Interviewer: A methionine sits in the middle of this site, with nonpolar helical surface on either side. The target is a Rap1a immunity protein domain-containing protein from Hyphomicrobiales, and its partner is a 74-residue minibinder.

The target sequence is: MLQVKTLALASLIALSATQGYAQSQPEPSPQMAEFFAFDREAQEAFIGNGINMIGVVASQTASDIARCMNSWYSADSESQREKHAEIIDAMRRLPQYQPAAIVLAVVEKHCGKFERDE

The starting binder is: DDDDDDDDDFFDWSKIDAASFALLILRSVKRSSDNEKLFLFTAQAIFDFYGLLIDGDDDLRSEVIEILFELISS

Structure prediction before any mutation:
């Protein structure tokens, strides 16, 4: 008697349960992939340059944000490396976004959003 | 005079405008590295920051809003 008919059907059902994991981490954006190809020194320099760029704009348009950024991104090198590490971690968690957008989002998380001119 | 307050150990952002600072960044990268890819990457990022902060580019601003949501809800 062909007992294979009933046992084979039970085994195939278990393999189809994998369809629910489609929300895996997205591929890095081209810009983010290039950022991660630079060494750590270059990555931290880029982030520092980005934070300083935001600070220059804030000093002219949003003085409250600029004061917060001065406190948050102080001249202490160990403190600055901690902020760079936080931003790099955010880039690793959200690699589908552009590096500049991650830098600004982390600054806005800590120091407030730049208001739109409305 | 001692102007060392709680958080003034940083570069004085108020003494330079964004365009002049962008050029300072690019000159510094070119001077410190022969890496043409790093220079072009930095130049592109400066344009992205201008779009985000000055020009009000809606697509780039939407990206920042999505990132903020993810950072807060994680």
């Amino acid at each position: 008697m062909l007992q294979v008919k009933t046992l084979a059907l039970a085994s195939l059902i278990a393999l189809s349960a994998t369809q629910g994991y489609a929300q895996s981490q997205p591929e890095p954006s081209p810009q983010m992939a290039e950022f991660f190809a630079f060494d750590r020194e270059a990555q931290e320099a880029f982030i520092g340059n980005g934070i300083n760029m935001i600070g220059v704009v804030a000093s002219q348009t949003a003085s409250d944000i600029a004061r917060c950024m001065n406190s948050w991104y102080s001249a202490d090198s160990e403190s600055q490396r901690e902020k760079h590490a936080e931003i790099i971690d955010a880039m690793r968690r959200l690699p589908q976004y552009q590096p500049a957008a991650i830098v600004l989002a982390v600054v806005e998380k800590h120091c407030g959003k730049f208001e739109r001119d409305e | 005079d001692d102007d060392d307050d709680d958080d003034d150990d940083f570069f004085d952002w108020s003494k330079i405008d964004a365009a002049s600072f962008a050029l300072l960044i690019l000159r510094s990268v070119k001077r410190s590295s022969d890496n043409e890819k790093l220079f072009l990457f930095t130049a592109q990022a400066i344009f992205d920051f201008y779009g985000l902060l000055i020009d009000g580019d809606d697509d780039l601003r939407s990206e920042v809003i999505e990132i903020l949501f993810e950072l807060i809800s994680s």

How do they meet?

Designer: Every structure and binding effect here is inferred by computation, not observed. Binder helices 2 and 3 gather around that methionine, target M53. Helix 1 lies near target N52 and N70, and helix 4 runs along the target from R93 to K109.

Interviewer: The first design makes the binder replacements F11->Y and D12->E, at helix 1 positions with no lasting target contact. Which way does affinity shift?

Designer: Sharply downward, by prediction. No reliable bound arrangement emerges, and the starting contacts don't explain why.

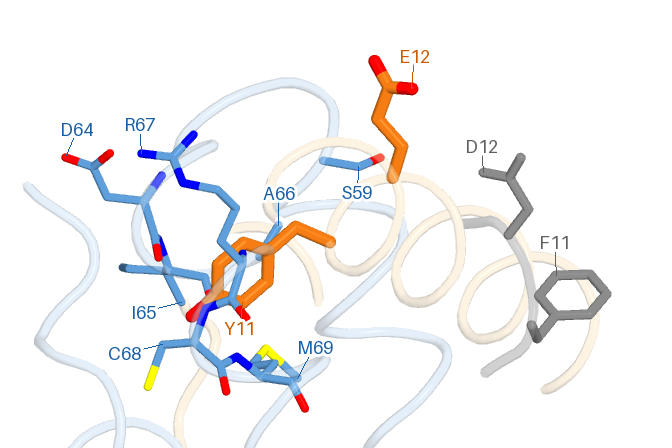
F11->Y and D12->E are overlaid on the earlier pose near target S59, A66 and R67, with old side chains gray, new ones orange and target residues blue. In every panel, a dashed line is a polar contact in that particular model; the description keeps to bonds found in a majority of the models.

Interviewer: How do W13->R, K37->R, I67->V and L68->I change binding? Binder W13 hydrogen-bonds to target N52 and lies against G55, V56, M69 and N70. K37 grazes target E34 and F38, while I67 and L68 cover the target around A105.

Designer: They are predicted to erode it. R37 still grazes the same pair, but the other three positions lose their contacts. Arginine probably cannot stand in for a broad indole ring, though the helix 4 replacements may contribute too.

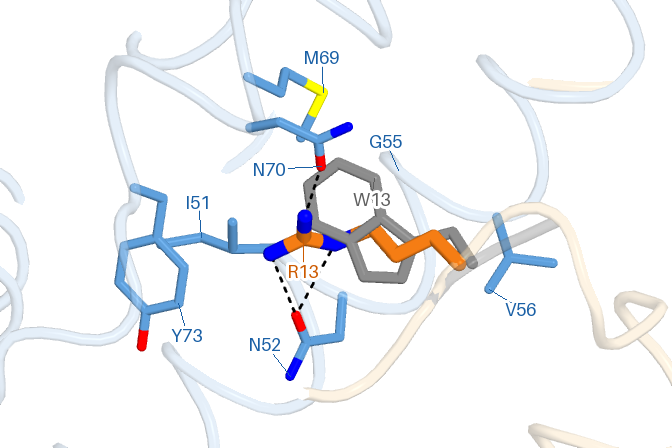
W13->R is shown with target N52, G55, V56, M69 and N70.

Interviewer: What is the effect of pairing F11->Y with S14->L, where the helix 1 serine only brushes target S59?

Designer: Strongly unfavourable in the prediction. The binder has no dependable placement, and such sparse original contacts offer no explanation.

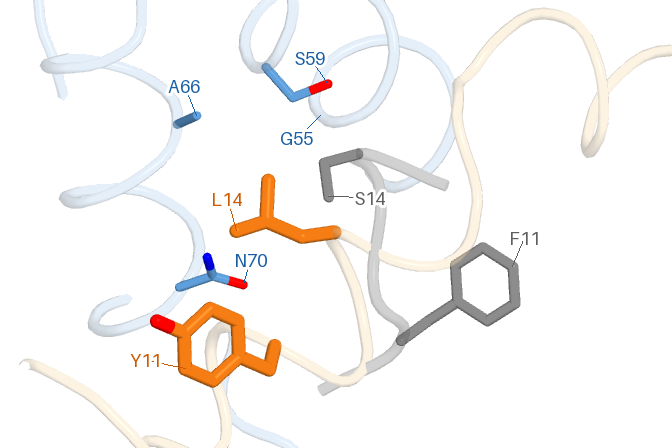
F11->Y and S14->L are overlaid on the earlier pose beside target G55, S59, A66 and N70.

Interviewer: Take I16->H, A45->M, V64->H and L71->Q. Loop residue I16 touches target V56 and Q60, A45 meets target F46, and V64 and L71 flank target A105. Weaker than the incumbent, our best design so far, or stronger?

Designer: Probably neither; predicted binding is roughly equal, and the incumbent stays. H16 keeps the loop contacts and M45 adds target G50 and A100, while H64 and Q71 disengage. Extra packing from helix 3 may offset the losses on helix 4.

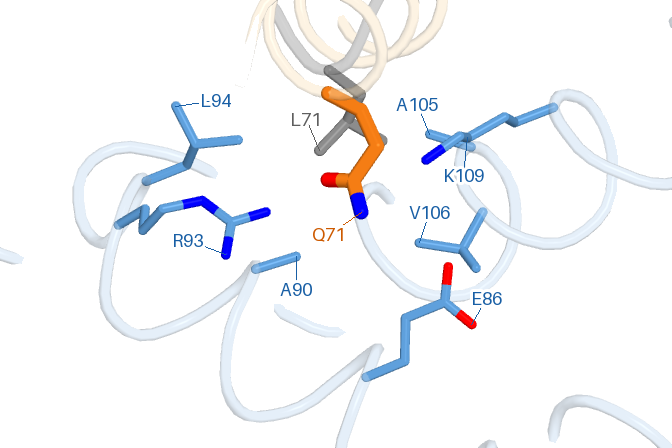
L71->Q is shown with target L94, A105, V106 and K109.

Interviewer: In helix 3, L52 rests on target A100 and L104, while D55 has no regular partner. Would L52->E with D55->P loosen the hold?

Designer: Yes, the modelled hold loosens. E52 loses contact, P55 meets target T61, and the binder shifts. A carboxylate probably suits that nonpolar patch poorly, and proline may distort the helix.

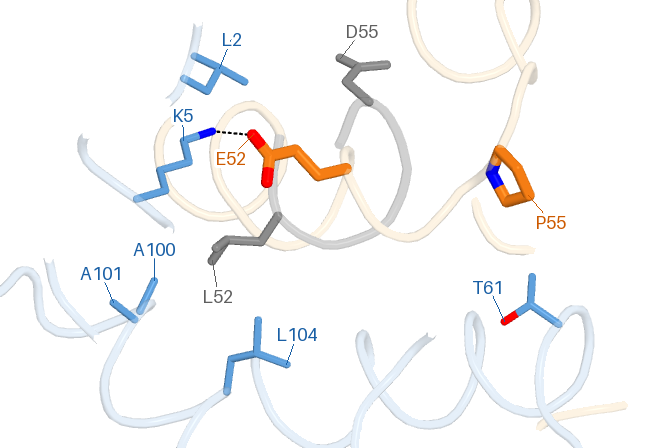
L52->E and D55->P are shown with target T61, A100, A101 and L104.

Interviewer: Binder F41, in helix 3, nestles among target F35, F38 and F46, also reaching Q31, E34 and P99. What does F41->M with L52->E do to binding strength?

Designer: Computed strength decreases greatly, with no trustworthy pose to inspect. E52 is a suspect because it recurs, but this pair cannot separate the two replacements.

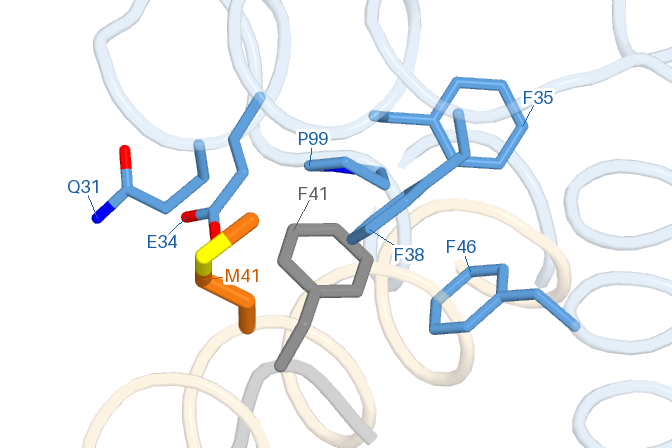
F41->M is overlaid on the earlier pose among target F35, F38, F46 and P99.

Interviewer: Loop residue D17 skims target V56 and Q60, and V64 in helix 4 fits against target A101, L104 and A105. Where do D17->S and V64->M send affinity?

Designer: It is expected to drop steeply. The bound arrangement is uncertain, so the idea that methionine crowds the valine's niche remains a guess.

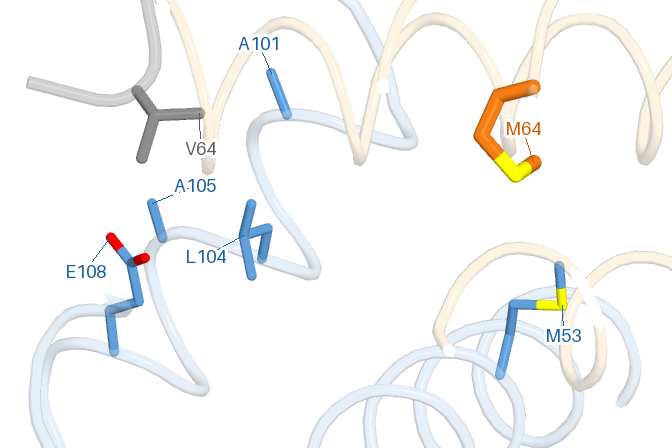
V64->M is overlaid on the earlier pose near target A101, L104, A105 and E108.

Interviewer: How do L68->I and L71->V alter binding? These helix 4 leucines share target A105 and K109, with L68 also reaching E108, and L71 reaching L94 and V106.

Designer: They weaken predicted binding. Neither new residue keeps a stable contact, and binder E63 loses target Y97 and Q98. Side chains that branch close to the backbone may lack leucine's reach and support the helix less well.

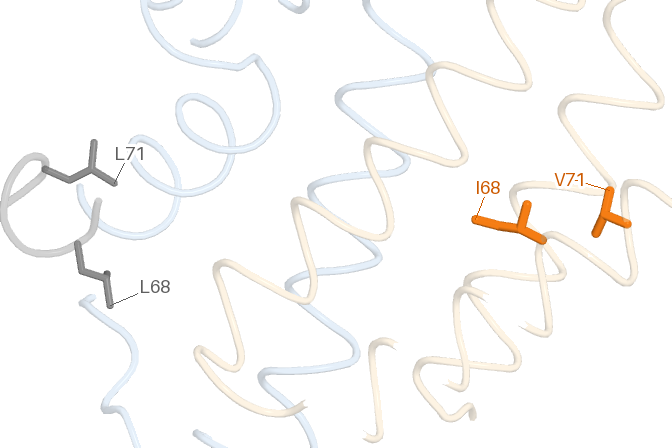
L68->I and L71->V are shown with the old binder overlaid on the new pose and no target residue near enough to draw.

Interviewer: How would you characterise D12->E with F41->M, combining the noncontacting helix 1 position with the one in the target's phenylalanine cluster?

Designer: Favourable: predicted binding improves, and this becomes the incumbent. M41 retains every partner except target P99, and E12 stays free. Binder K37 gains a salt bridge to target E34, and E63 a hydrogen bond to target Q98, although L52 and L53 lose some packing. Flexible methionine may settle more easily among the rings. Both replacements appear in earlier losing pairs, so their company evidently matters.

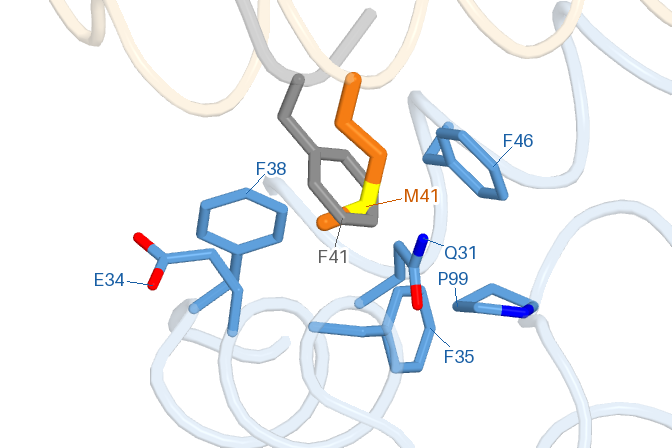
F41->M is shown with target Q31, E34, F35, F38 and F46.

Interviewer: Now add D6->L, D9->V, F11->Y and F49->L. The three helix 1 positions have no persistent contacts in the incumbent, while F49 covers target G50, M53, I54, A100, V103 and L104. Weaker or stronger?

Designer: Stronger, the prediction says, and all four carry forward. V9 meets target N70, L6 and Y11 stay free, and L49 keeps target G50, I54 and L104. The K37 salt bridge goes. Leucine apparently suffices at the centre, and shedding two charges may help helix 1 approach, but no single replacement can claim the gain.

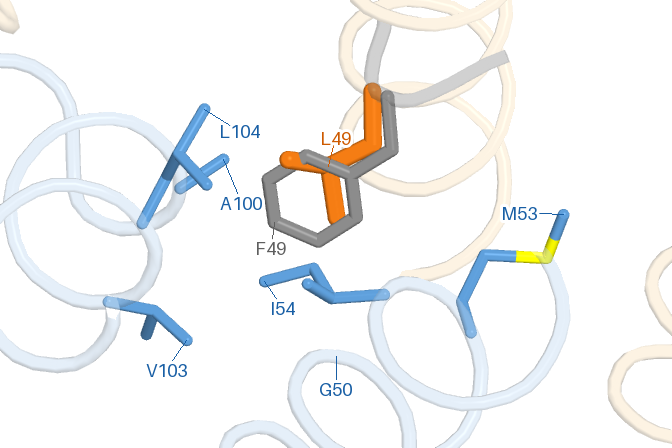
F49->L is shown with target G50, M53, I54 and L104.

Interviewer: A18 in helix 2 lightly touches target M53, V56, V57 and Q60, and Y50 in helix 3 now just grazes that methionine. Would A18->P with Y50->V loosen the hold?

Designer: No, the computed hold tightens, and both join the incumbent. P18 sits against target V56, V57 and Q60. V50 engages target M53, while binder A22 loses it. Compact nonpolar side chains seem to fit here, and proline is often tolerated at the start of a helix.

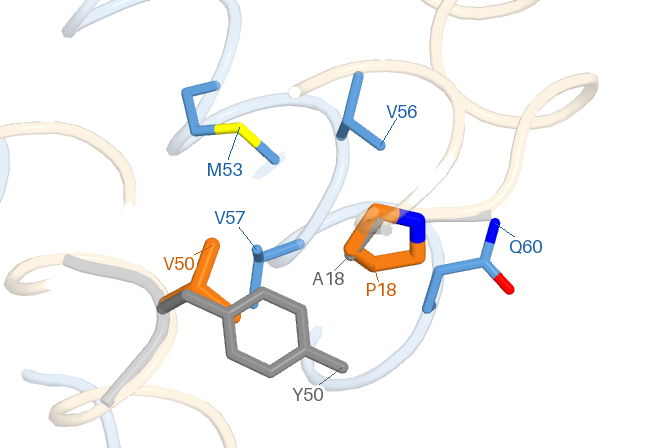
A18->P and Y50->V are shown with target M53, V56, V57 and Q60.

Interviewer: In this incumbent's helix 3, D48 brushes target Q98 and L52 only just reaches target L104. What is the impact of D48->E with L52->E?

Designer: Predicted binding strength falls a long way. E48 makes only glancing contacts, and although E52 forms a salt bridge with target R116, binder E63 loses target Y97 and Q98. The new charge pair probably cannot repay that lost packing and hydrogen bonding.

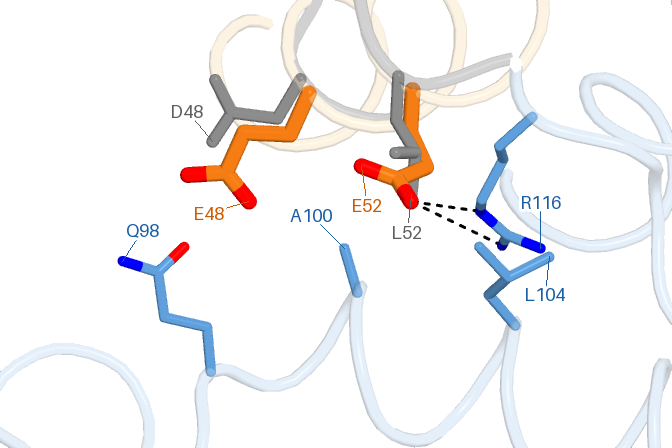
D48->E and L52->E are shown with target Q98, A100, L104 and R116.

Interviewer: Binder I16 leans on target V56, while E63 lies against target Y97 and hydrogen-bonds to Q98. Which direction does affinity take with I16->F and E63->Y?

Designer: Far downward, as modelled. Neither ring finds a lasting partner, the binder moves, and W13 loses its backbone hydrogen bond to target S59. The added bulk may fit poorly, and tyrosine is unlikely to reproduce a carboxylate's hydrogen bonds.

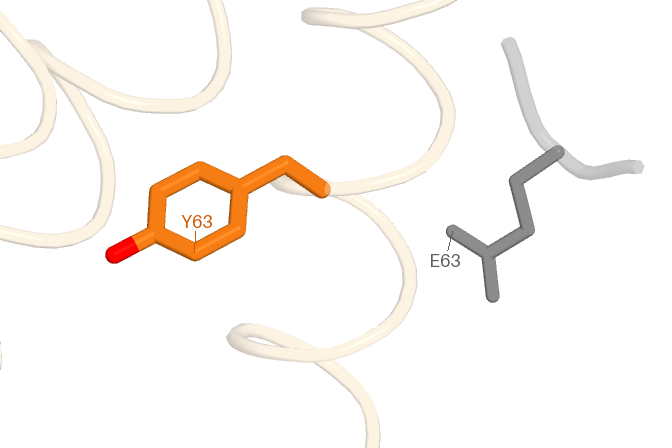
E63->Y is shown with the old binder overlaid on the new pose and no target residue within drawing distance.

Interviewer: What do S14->L and F21->A do to binding? S14 skims target S59 and Q60, and F21 in helix 2 covers target N52, M53 and V56.

Designer: They are predicted to erode it severely. A21 retains only target V56, and L14 makes a backbone hydrogen bond to target S59. The pose changes, and W13 loses both its hydrogen bonds. Removing the phenyl ring may leave a gap that unsettles the nearby tryptophan, though L14 could share the blame.

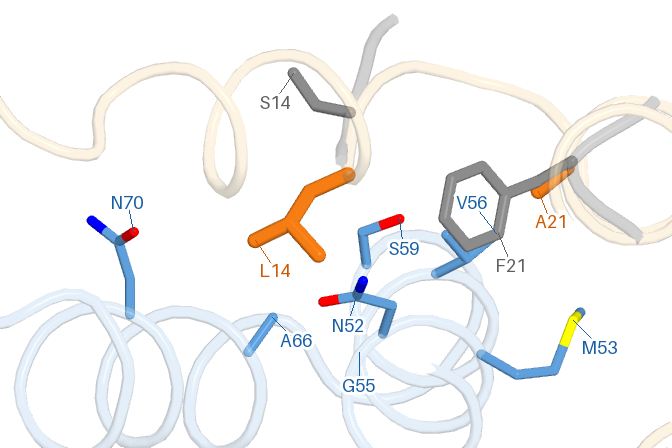
F21->A and S14->L are shown with target N52, M53, V56 and S59.

Interviewer: Binder D17 has slight contact with target V56, as D48 does with target Q98. What effect do D17->S and D48->E have?

Designer: A very unfavourable one on computed binding. S17 remains peripheral, while E48 presses against target Q98. Binder E63 loses target Y97 and its bond to the Q98 backbone, and V50 leaves target M53. Both designs containing E48 disturb E63, which suggests the longer acid competes for that spot.

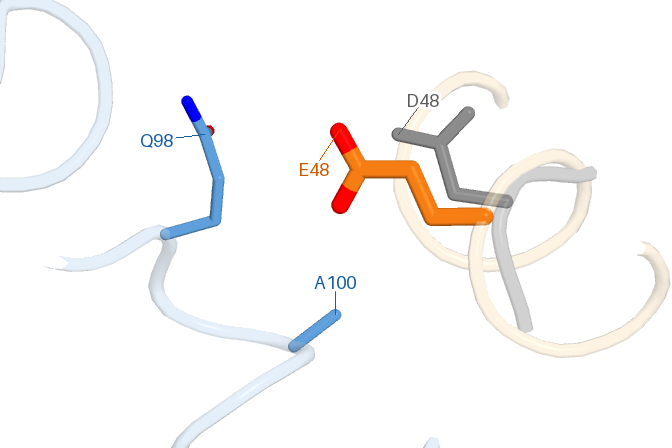
D48->E is shown with target Q98 and A100.

Interviewer: Consider L6->D, V9->D, W13->R and M41->L. All three helix 1 residues now contact target N70, L6 through a backbone hydrogen bond, and M41 occupies the phenylalanine cluster. Weaker than the incumbent, or stronger?

Designer: Much weaker, by prediction. D6 and R13 disengage, D9 scarcely reaches target N70, and the binder shifts. L41 keeps all three target phenylalanines, so the charges introduced into helix 1 look the likelier cause.

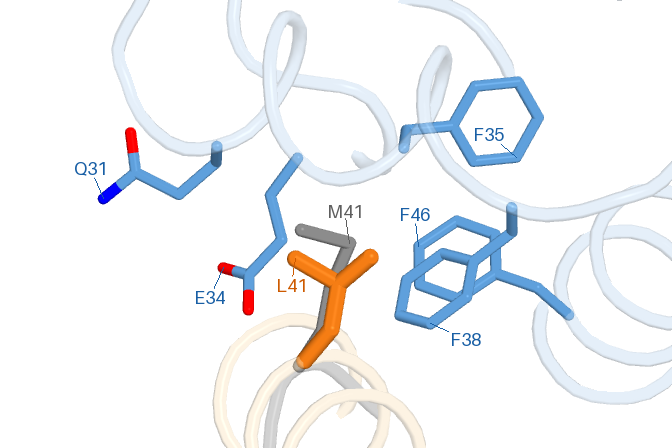
M41->L is shown with target Q31, E34, F35, F38 and F46.

Interviewer: Would D3->S, L6->Q, K37->L and E63->K loosen the hold? D3 is free, L6 bonds to target N70, K37 lies along target E34 and F38, and E63 holds target Y97 and Q98.

Designer: Yes, it is expected to loosen. S3 stays free, Q6 merely brushes target R67 and S71, L37 keeps only target F38, and K63 has no stable partner. Lysine's side chain cannot accept hydrogen bonds as glutamate's does, which plausibly explains part of the loss.

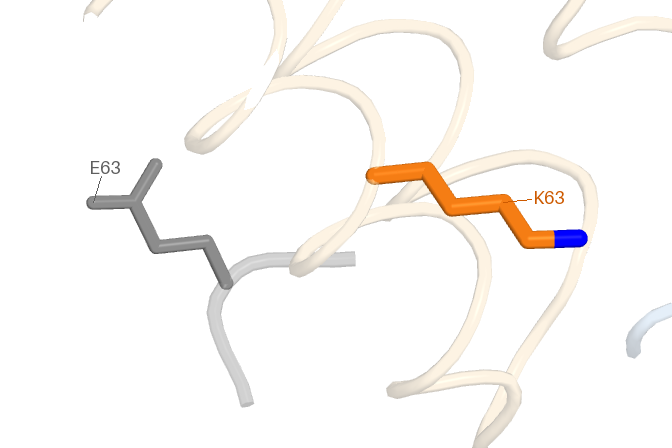
E63->K is shown with the old binder overlaid on the new pose and no target residue close enough to appear.

Interviewer: How does binding strength respond to W13->E, F21->A, E63->Q and L68->V? W13 and F21 share target N52 and V56, E63 bonds to target Q98, and L68 touches target A105, E108 and K109.

Designer: Modelled strength decreases. E13, Q63 and V68 lose their contacts, while A21 retains target M53 and V56. Binder F10 picks up target G55 and M69, formerly the tryptophan's partners, perhaps cushioning the loss.

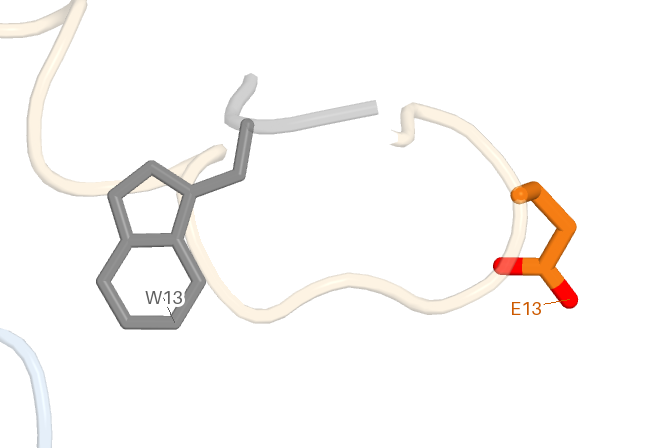
W13->E is shown with the old binder overlaid on the new pose and no target residue near enough to include.

Interviewer: Which way does affinity move with V9->I, W13->Y, L53->M and L68->Y? V9 touches target N70 and S74, W13 spans target N52 and N70, L53 meets target I54, V57, L104 and F114, and L68 sits by target A105.

Designer: Downward, in the prediction. On the target, I9 now meets S74 and A75, Y13 keeps only V56, M53 gives up L104, and Y68 trades A105 for K113. An aromatic ring alone seems insufficient at binder position 13, although the other replacements cloud that inference.

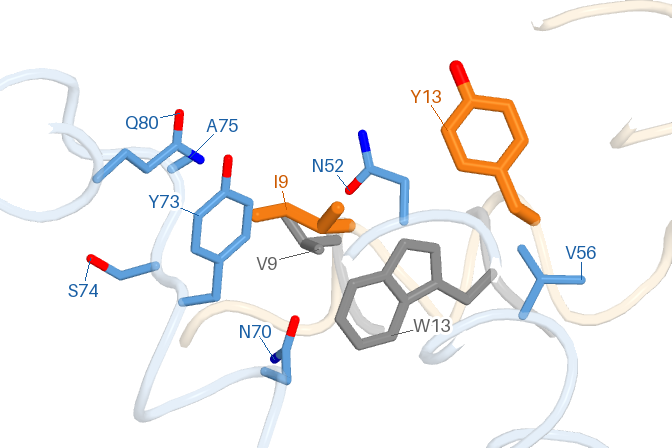
W13->Y and V9->I are shown with target N52, V56, N70, S74 and A75.

Interviewer: Which design is best overall?

Designer: The incumbent carrying D6->L, D9->V, F11->Y, D12->E, A18->P, F41->M, F49->L and Y50->V. It is predicted to bind far better than the start, with a confidently modelled interface.

Its sequence is: DDDDDLDDVFYEWSKIDPASFALLILRSVKRSSDNEKLFLMTAQAIFDLVGLLIDGDDDLRSEVIEILFELISS

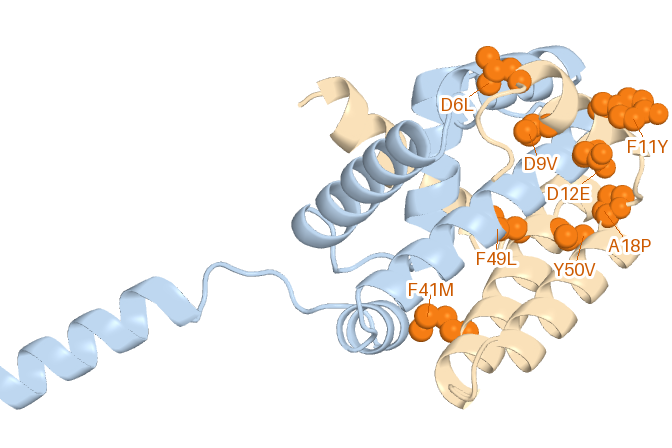
The whole final complex is shown with the target pale blue, the binder pale orange and side chains that differ from the start as orange spheres.

Interviewer: What does this target want from a binder?

Designer: The predictions favour a fitted nonpolar surface around target M53, I54, V56 and V57, supplied by binder F21 and the smaller P18, L49, V50 and L53. They favour tryptophan at binder position 13, for broad packing and a hydrogen bond to target N52, with nonpolar residues at 6 and 9. Methionine at 41 appears to suit the target's phenylalanine cluster. On helix 4, they favour glutamate at 63 facing target Y97 and Q98, followed by packing from I67 and L68. V64 and L71 add contacts, but can be replaced in at least one combination.

They argue against removing the binder's rings at 13 and 21, replacing E63 or L68, and placing glutamate at 48 or 52, even when a salt bridge results. Because the replacements always come in groups, these preferences are best supported in the combinations described.